# Fitting a nanobody to the helical face of YxiS

A binder at this site on YxiS, a protein from Bacillota, has to satisfy two kinds of chemistry. The helices display methionine, leucine and phenylalanine among polar amides, and a neighboring stretch carries acidic side chains. The problem is to cover the nonpolar surface without leaving buried polar groups short of partners.

The target sequence is: MNDKDKIIIDNYQQNEKMMILVFAQWCVNNDLDPLEVYYKAYPHQQQNKVLEEMTEQTVAKEEADFIATETVLQALQLFGNDDLAFTVQEEAENFIKRSHK

The starting nanobody is: QVQLQESGGGLVQPGGSLRLSCAASGDILEFITEGWYRQAPGHQRELVAVKVLGRITLYTESVKGRFTISRDNARKMVYLQMNSLKPEDTAVYYCNALVVIEEDGEEILQFYWGQGTQVTVSS

Predicted starting complex, target first:
Amino acid sequence: MNDKDKIIIDNYQQNEKMMILVFAQWCVNNDLDPLEVYYKAYPHQQQNKVLEEMTEQTVAKEEADFIATETVLQALQLFGNDDLAFTVQEEAENFIKRSHK
Amino acid sequence: QVQLQESGGGLVQPGGSLRLSCAASGDILEFITEGWYRQAPGHQRELVAVKVLGRITLYTESVKGRFTISRDNARKMVYLQMNSLKPEDTAVYYCNALVVIEEDGEEILQFYWGQGTQVTVSS
């Protein structure tokens, strides 16, 4: 592994926490449990400690800025989390359907 | 076109302070993340301080209590106040942002990096 490849891997790893935090805060803003949504997309994955850590860093939705669902989808897709992005889209659609009751 | 420009680096004695500034220019619709990374010679680039969604601040453990990130929304500026500097803080400091821009009628997310500013802590 050369130095350039090492730098690319490090930048991806550092940005992963930020992406997970954006996802987790979007969940909180929409009254969803980030852990529940995540494991819906990845039902066979073992405990994700980074997800737990980032979920603890979220703020209450009353204190958070608005996060558009499209922003979360693009961020997840940027990091190759297409399955999680699909799950986020499903949850957003279900939220809309629930609000029409 | 989006550009990030760092300033405020320099040579300082141990225990001293510096304030880094990062100016963002260009047609930015929204900041998703913004902050500071650093890279010392022979080491990997590491997160120093990042604001996420304008509310949440992440610091690497070694700088907690000594460094403070802040933002001037009106001027699209982010600052890193570095106090109680140590020789191990010596590095090139890079501004980074994940932003929403408009390109060809579509809103897209894009990372931008500054070119870096040297911080040297030496007696």
């Amino acid at each position: 592994m050369n130095d350039k490849d090492k730098i690319i891997i490090d930048n991806y790893q550092q940005n992963e926490k930020m992406m997970i935090l954006v996802f987790a805060q979007w969940c909180v803003n929409n009254d969803l449990d980030p852990l529940e949504v995540y494991y819906k997309a990845y039902p066979h994955q073992q405990q994700n400690k980074v997800l737990e850590e980032m979920t603890e860093q979220t703020v209450a939705k009353e204190e958070a800025d608005f996060i558009a669902t499209e922003t979360v989808l693009q961020a997840l897709q940027l990091f190759g989390n297409d399955d999680l992005a699909f799950t986020v889209q499903e949850e957003a659609e279900n939220f809309i359907k629930r609000s029409h009751k | 076109q989006v550009q990030l420009q760092e300033s405020g680096g320099g040579l300082v004695q141990p225990g001293g302070s510096l304030r880094l500034s990062c100016a963002a220019s260009g047609d930015i619709l929204e900041f998703i993340t913004e902050g500071w990374y650093r890279q010392a010679p022979g080491h990997q680039r590491e997160l120093v301080a990042v604001k996420v969604l304008g509310r949440i601040t992440l610091y690497t453990e070694s700088v907690k209590g000594r460094f403070t990130i802040s933002r001037d929304n009106a001027r699209k500026m982010v600052y890193l106040q570095m106090n109680s500097l140590k020789p191990e803080d010596t590095a090139v400091y890079y501004c980074n942002a994940l932003v929403v821009i408009e390109e060809d009628g579509e809103e897209i997310l894009q990372f931008y990096w500054g070119q870096g500013t040297q911080v040297t802590v030496s007696s």

All structures and outcomes here come from computation, and none has been measured in the laboratory. Numbering is sequential along each chain and follows no antibody scheme. Every replacement is in the binder, and each variant is compared with the parent sequence, the best design up to that point.

## CDR2 and CDR3 along the helices and acidic edge

What happens when I56H and L109K are made together? The pair is predicted to destabilize the complex greatly. In the parent sequence, I56 rests against target L21, Q25 and V59, while L109 lies on target Q74 and A75. The variant has no reliable pose, so it is only an inference that polar groups suit these sites poorly.

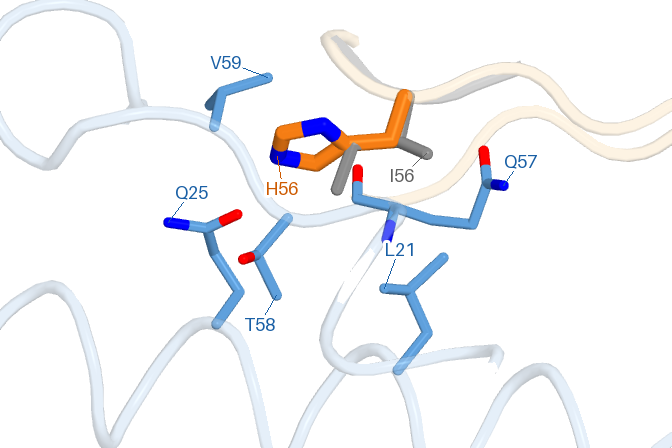
I56H is laid onto the parent's pose near target L21, Q25 and V59, with the old side chain gray, the new one orange and target residues blue. Only one of the repeated predictions is pictured each time, with dashes for its possible hydrogen bonds; a bond that most other predictions lack is treated as absent in the text.

How does V50L fare alongside E107L? Strong destabilization is predicted. Binder V50 originally touches target M18, and E107 hydrogen-bonds through its backbone to target Q74. A longer leucine might crowd the methionine, but no dependable structure emerges to show which replacement is responsible.

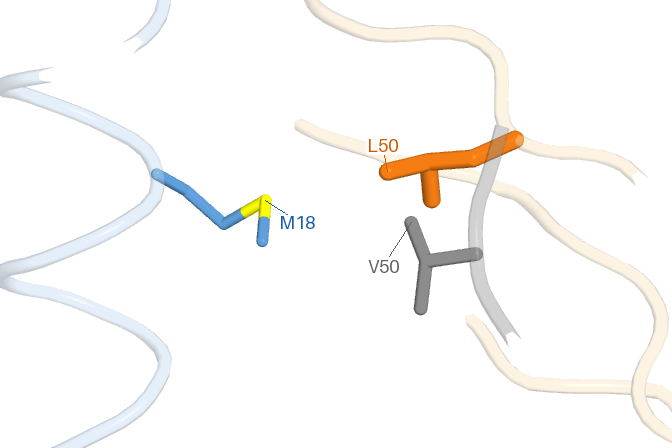
V50L is shown beside target M18.

What does reversing a charge with R55E do? It is predicted to destabilize the complex. The arginine lies against target E63 and hydrogen-bonds to its backbone. The variant's placement is uncertain, but a glutamate would plausibly be repelled by target E63 and D65.

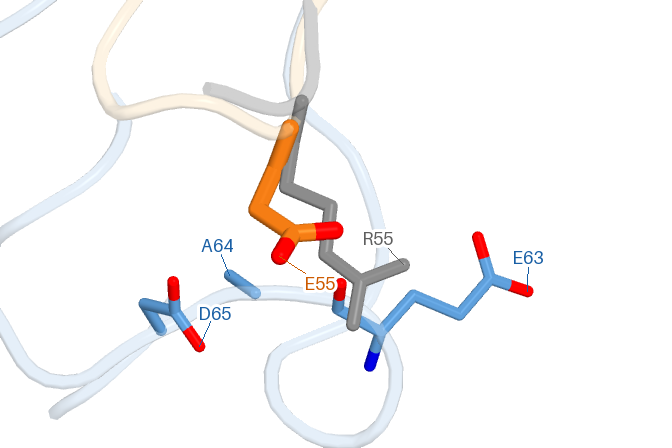
R55E appears with target E63, A64 and D65.

And what does R55K do at the same position? This replacement is predicted to stabilize the complex, and it enters the parent sequence. Lysine trades the contacts with target E63 for a salt bridge to target D65. Since arginine is also positive, the gain probably reflects where lysine places its charge.

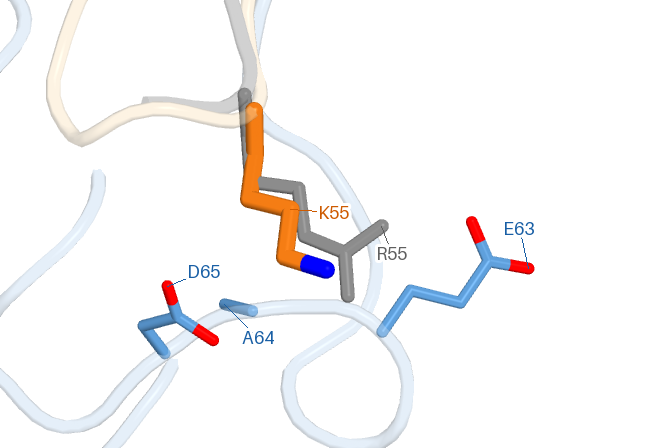
R55K appears with target E63, A64 and D65.

What follows from combining L58I, I108H and L109H? The complex is predicted to be much less stable. Beforehand, binder L58 meets target L21 and Q57, I108 only grazes target Q74, and L109 covers target Q74 and A75. Disturbing either leucine could spoil the fit, but the variant cannot be positioned well enough to tell.

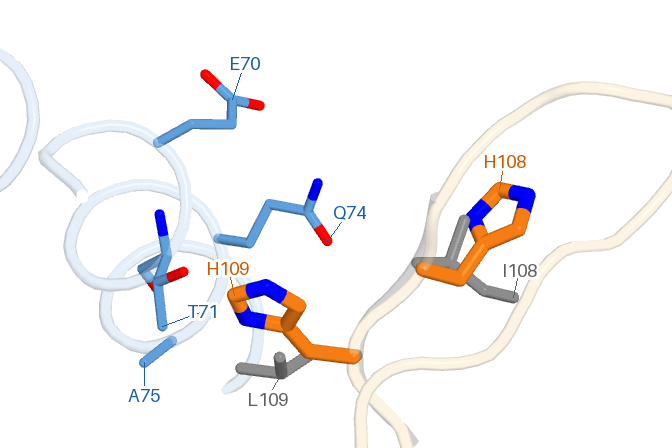
L109H and I108H are laid onto the parent's pose near target T71, Q74 and A75.

How does the interface respond to I32L with I56R? A large destabilization is predicted, with no trustworthy pose. In the parent sequence, I32 touches target T71 and I56 touches target L21. A charged group against that leucine may be costly, although the reshaped side chain at binder position 32 could also contribute.

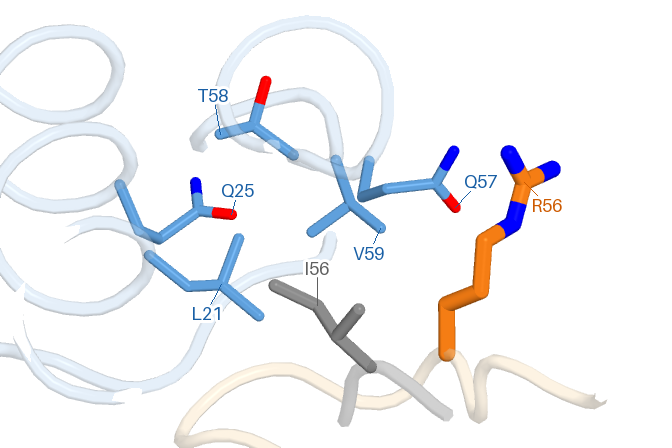
I56R is shown among target L21, Q25 and V59.

## Around target M18, L21 and V22

What comes of shortening a CDR2 side chain with L53A? The replacement is predicted to destabilize the complex. Leucine reaches target V22, Q25 and I67, whereas alanine keeps only I67 and adds a backbone hydrogen bond with target D65. Elsewhere, binder K55 loses its salt bridge and F111 leaves target L78. New contacts, such as binder I32 against target V22, apparently do not repay these losses.

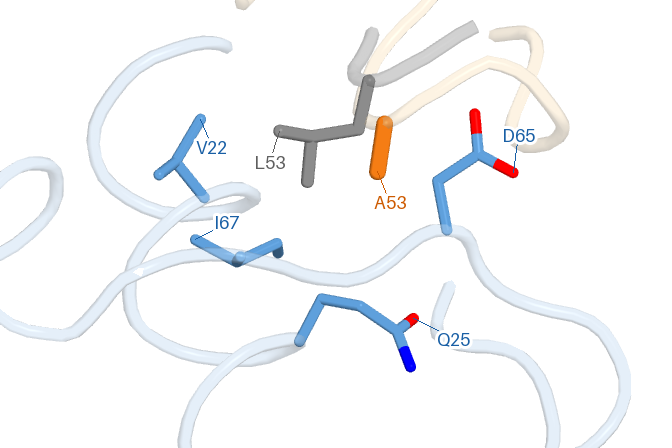
L53A is shown with target V22, Q25, D65 and I67.

What is the effect of T33I together with F111D? Predicted stability is about unchanged, and the parent sequence is kept. Binder I33 retains the contact with target M18 and adds V22. The aspartate gives up phenylalanine's contacts with target N15, L78 and F79, and binder K55 loses its salt bridge. The aromatic ring therefore seems dispensable in this combination.

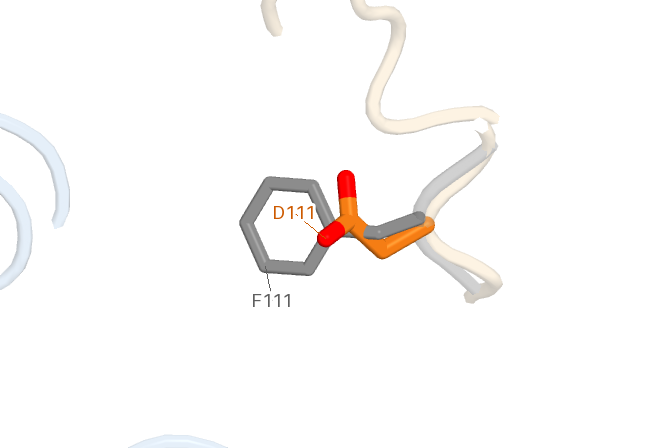
F111D is shown with the old binder laid onto the new pose and no target residue near enough to draw.

Where do I56N, L58M and L98Q lead? Together they are predicted to destabilize the complex severely. Binder I56 and L58 both lean on target L21 in the parent sequence, while L98 brushes target L78. Exchanging hydrocarbon for amides may weaken this nonpolar cover, though no convincing arrangement of the variant is available to check.

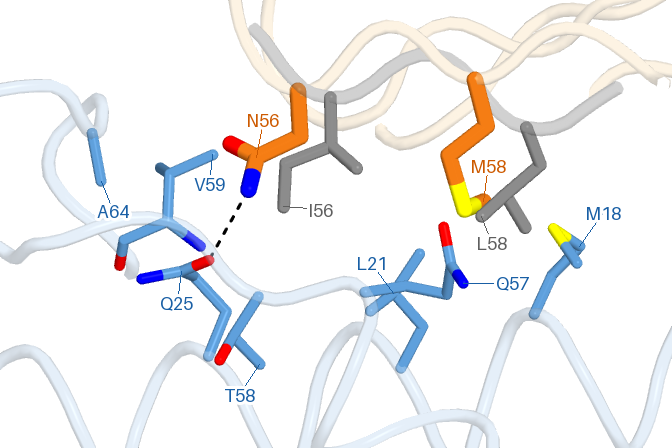
I56N and L58M appear near target M18, L21, Q57 and V59.

What does T33I do alone? By itself it is predicted to destabilize the complex. Isoleucine again touches target M18 and V22, and binder R45 and W113 gain contacts with target N11. However, binder Y37 loses a hydrogen bond to target N15, and K55 loses its salt bridge. That bridge also disappears in the neutral pairing with F111D, so its loss is not a sufficient explanation. F111D appears to offset the cost of T33I, for reasons the contacts leave unclear.

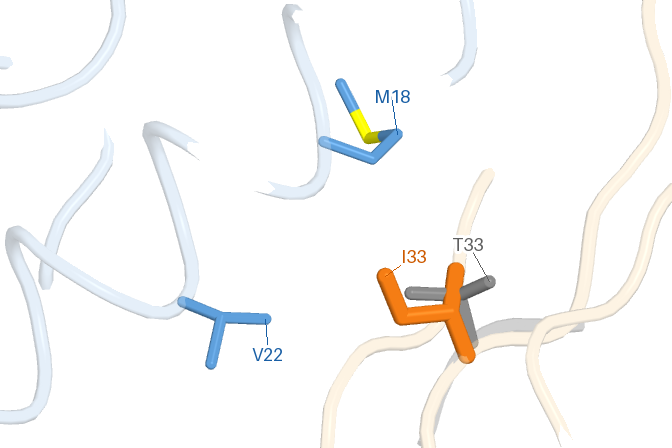
T33I is shown beside target M18 and V22.

## The target loop around F66 and its neighbors

What happens with E30Q, E107D and I108V? They are predicted to stabilize the complex greatly, and all three join the parent sequence. Binder E30 has no lasting partner, but Q30 hydrogen-bonds to the backbone of target F66. Binder positions 107 and 108 keep their backbone hydrogen bond and glancing contact, respectively, with target Q74. The pose also shifts, bringing binder I32 onto target I67 and putting binder L47 in place of Y37 against target Q14. A neutral amide may suit this acidic neighborhood better than a carboxylate, but the credit belongs to the group.

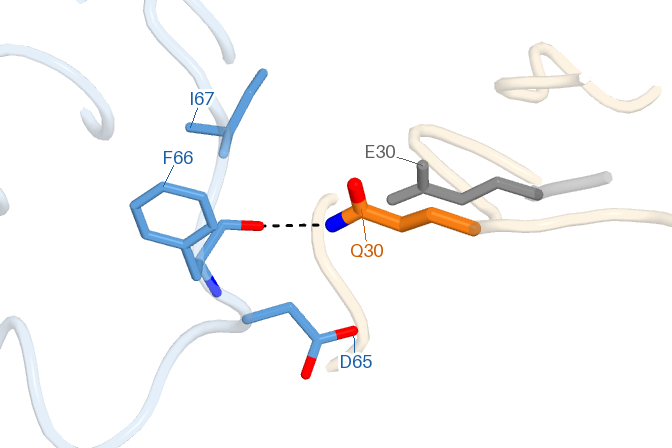
E30Q is shown with target D65, F66 and I67.

How does CDR2 take L53N, K55F and I56W? The prediction is a sharp destabilization, without a well-defined pose. In the parent sequence, L53 contacts target Q25 and I67, K55 now lies along target V59 and E63, and I56 meets target L21 and V59. Lost nonpolar contact, lost charge and added aromatic bulk are all possible causes.

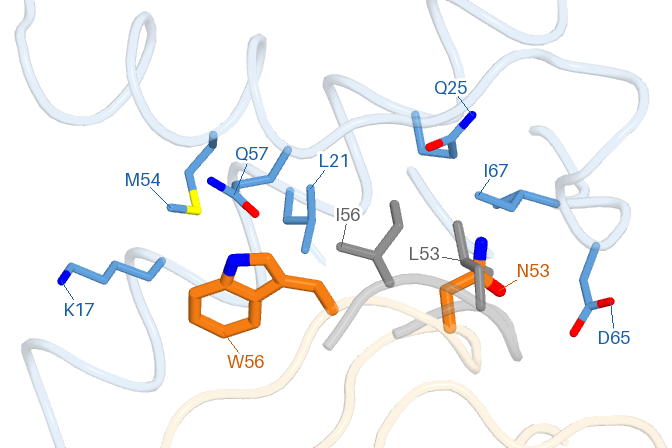
I56W and L53N appear among target L21, Q25, D65 and I67.

What results from Q30S, T33L and D107E? This variant is predicted to destabilize the complex heavily. Serine loses glutamine's hydrogen bond to target F66, L33 touches target M19 as well as M18, and E107 keeps the backbone bond to target Q74. Binder I32, L53 and K55 also lose contacts with target I67, D65 and V59, respectively. The pattern suggests a looser hold on the target loop, without singling out one replacement.

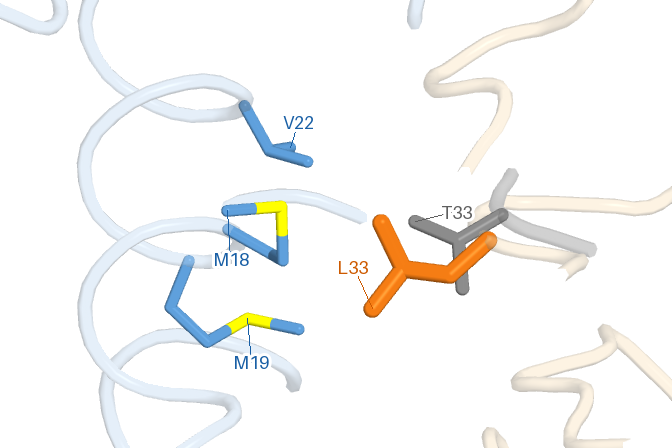
T33L is shown with target M18, M19 and V22.

## CDR3 and the helix bearing target Q74

What do L109P and F111L do together? They are predicted to stabilize the complex, and both pass into the parent sequence. Proline stays against target Q74 and A75 but leaves T71, and binder positions 107 and 109 both lose their backbone hydrogen bonds to target Q74. Binder L111 keeps target F79 while releasing M18 and L78. The benefit may arise elsewhere, since binder V52 gains target V22, L58 gains target K17, and framework R71 forms a salt bridge with target D65.

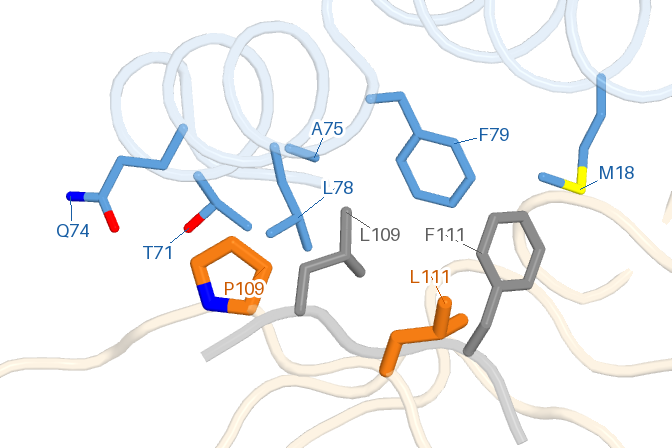
L109P and F111L appear with target M18, Q74, A75, L78 and F79.

What is the effect of D107E alone? The complex is predicted to be about as stable as before, so the parent sequence stands. Either acid only skims target Q74, and binder L58 loses its contact with target K17 at little apparent cost. This hints that Q30S or T33L accounts for the earlier loss in their combination with D107E, although the parent sequence differs.

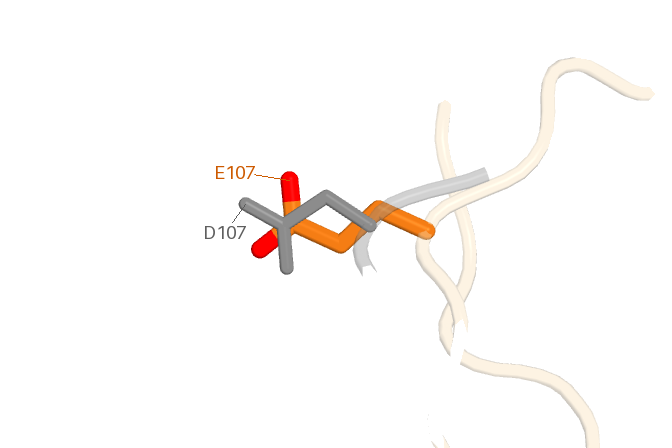
D107E is shown with no target residue near enough to draw.

How do V52Y, G54E and P109V play out? The set is predicted to destabilize the complex. Tyrosine adds target Q25 to its position's contacts, and valine recovers target T71 and the backbone bond to target Q74. However, binder E54 brings a negative charge close to target D65, while binder I32, L47 and V50 lose target V22, Q14 and M18, respectively. Repulsion and lost packing may outweigh the additions.

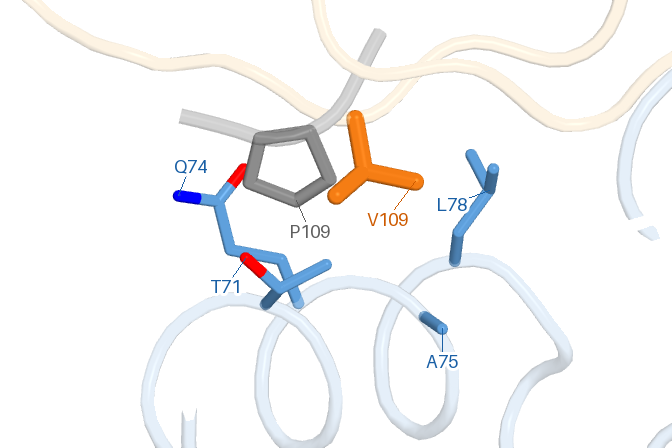
P109V is shown with target T71, Q74, A75 and L78.

## The whole interface

The best design carries E30Q, R55K, E107D, I108V, L109P and F111L. Its complex is modelled with confidence and is predicted to be far more stable than the starting one.

Its sequence is: QVQLQESGGGLVQPGGSLRLSCAASGDILQFITEGWYRQAPGHQRELVAVKVLGKITLYTESVKGRFTISRDNARKMVYLQMNSLKPEDTAVYYCNALVVIEEDGEDVPQLYWGQGTQVTVSS

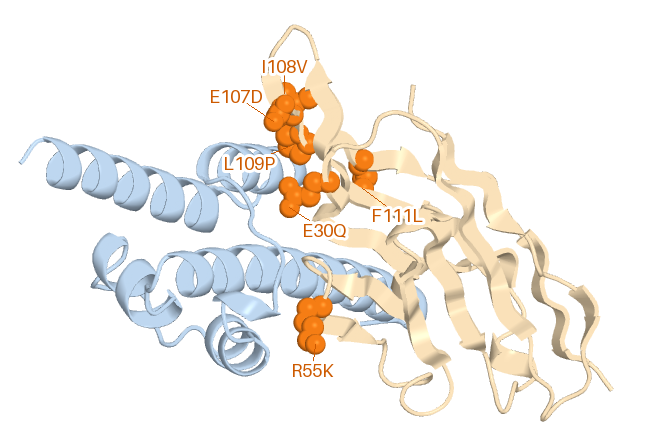
The whole complex shows the target in pale blue and the binder in pale orange, with side chains that differ from the start as orange spheres.

The predictions favor a center of moderately sized aliphatic side chains. Binder I32, V50, V52, L53, I56 and L58 together cover target M18, L21, V22, V59 and I67. Leucine is preferred to alanine at binder position 53, and threonine to isoleucine at 33. Every variant with a polar, charged or bulky residue at binder position 56 fares much worse, though each also carries other replacements.

Along the acidic loop, the predictions favor hydrogen-bonding and positive groups: binder Q30 at the backbone of target F66, K55 beside target E63, and R71 paired with target D65. Acidic side chains are best avoided here, most clearly at binder position 55 and probably at 30 and 54.

In CDR3, the favored pair is P109 and L111, resting on target Q74, A75 and F79, while binder position 107 accepts either acid. Extra bulk or hydrogen bonds do not reliably raise predicted stability, so each local gain should be weighed against what the rest of the interface loses.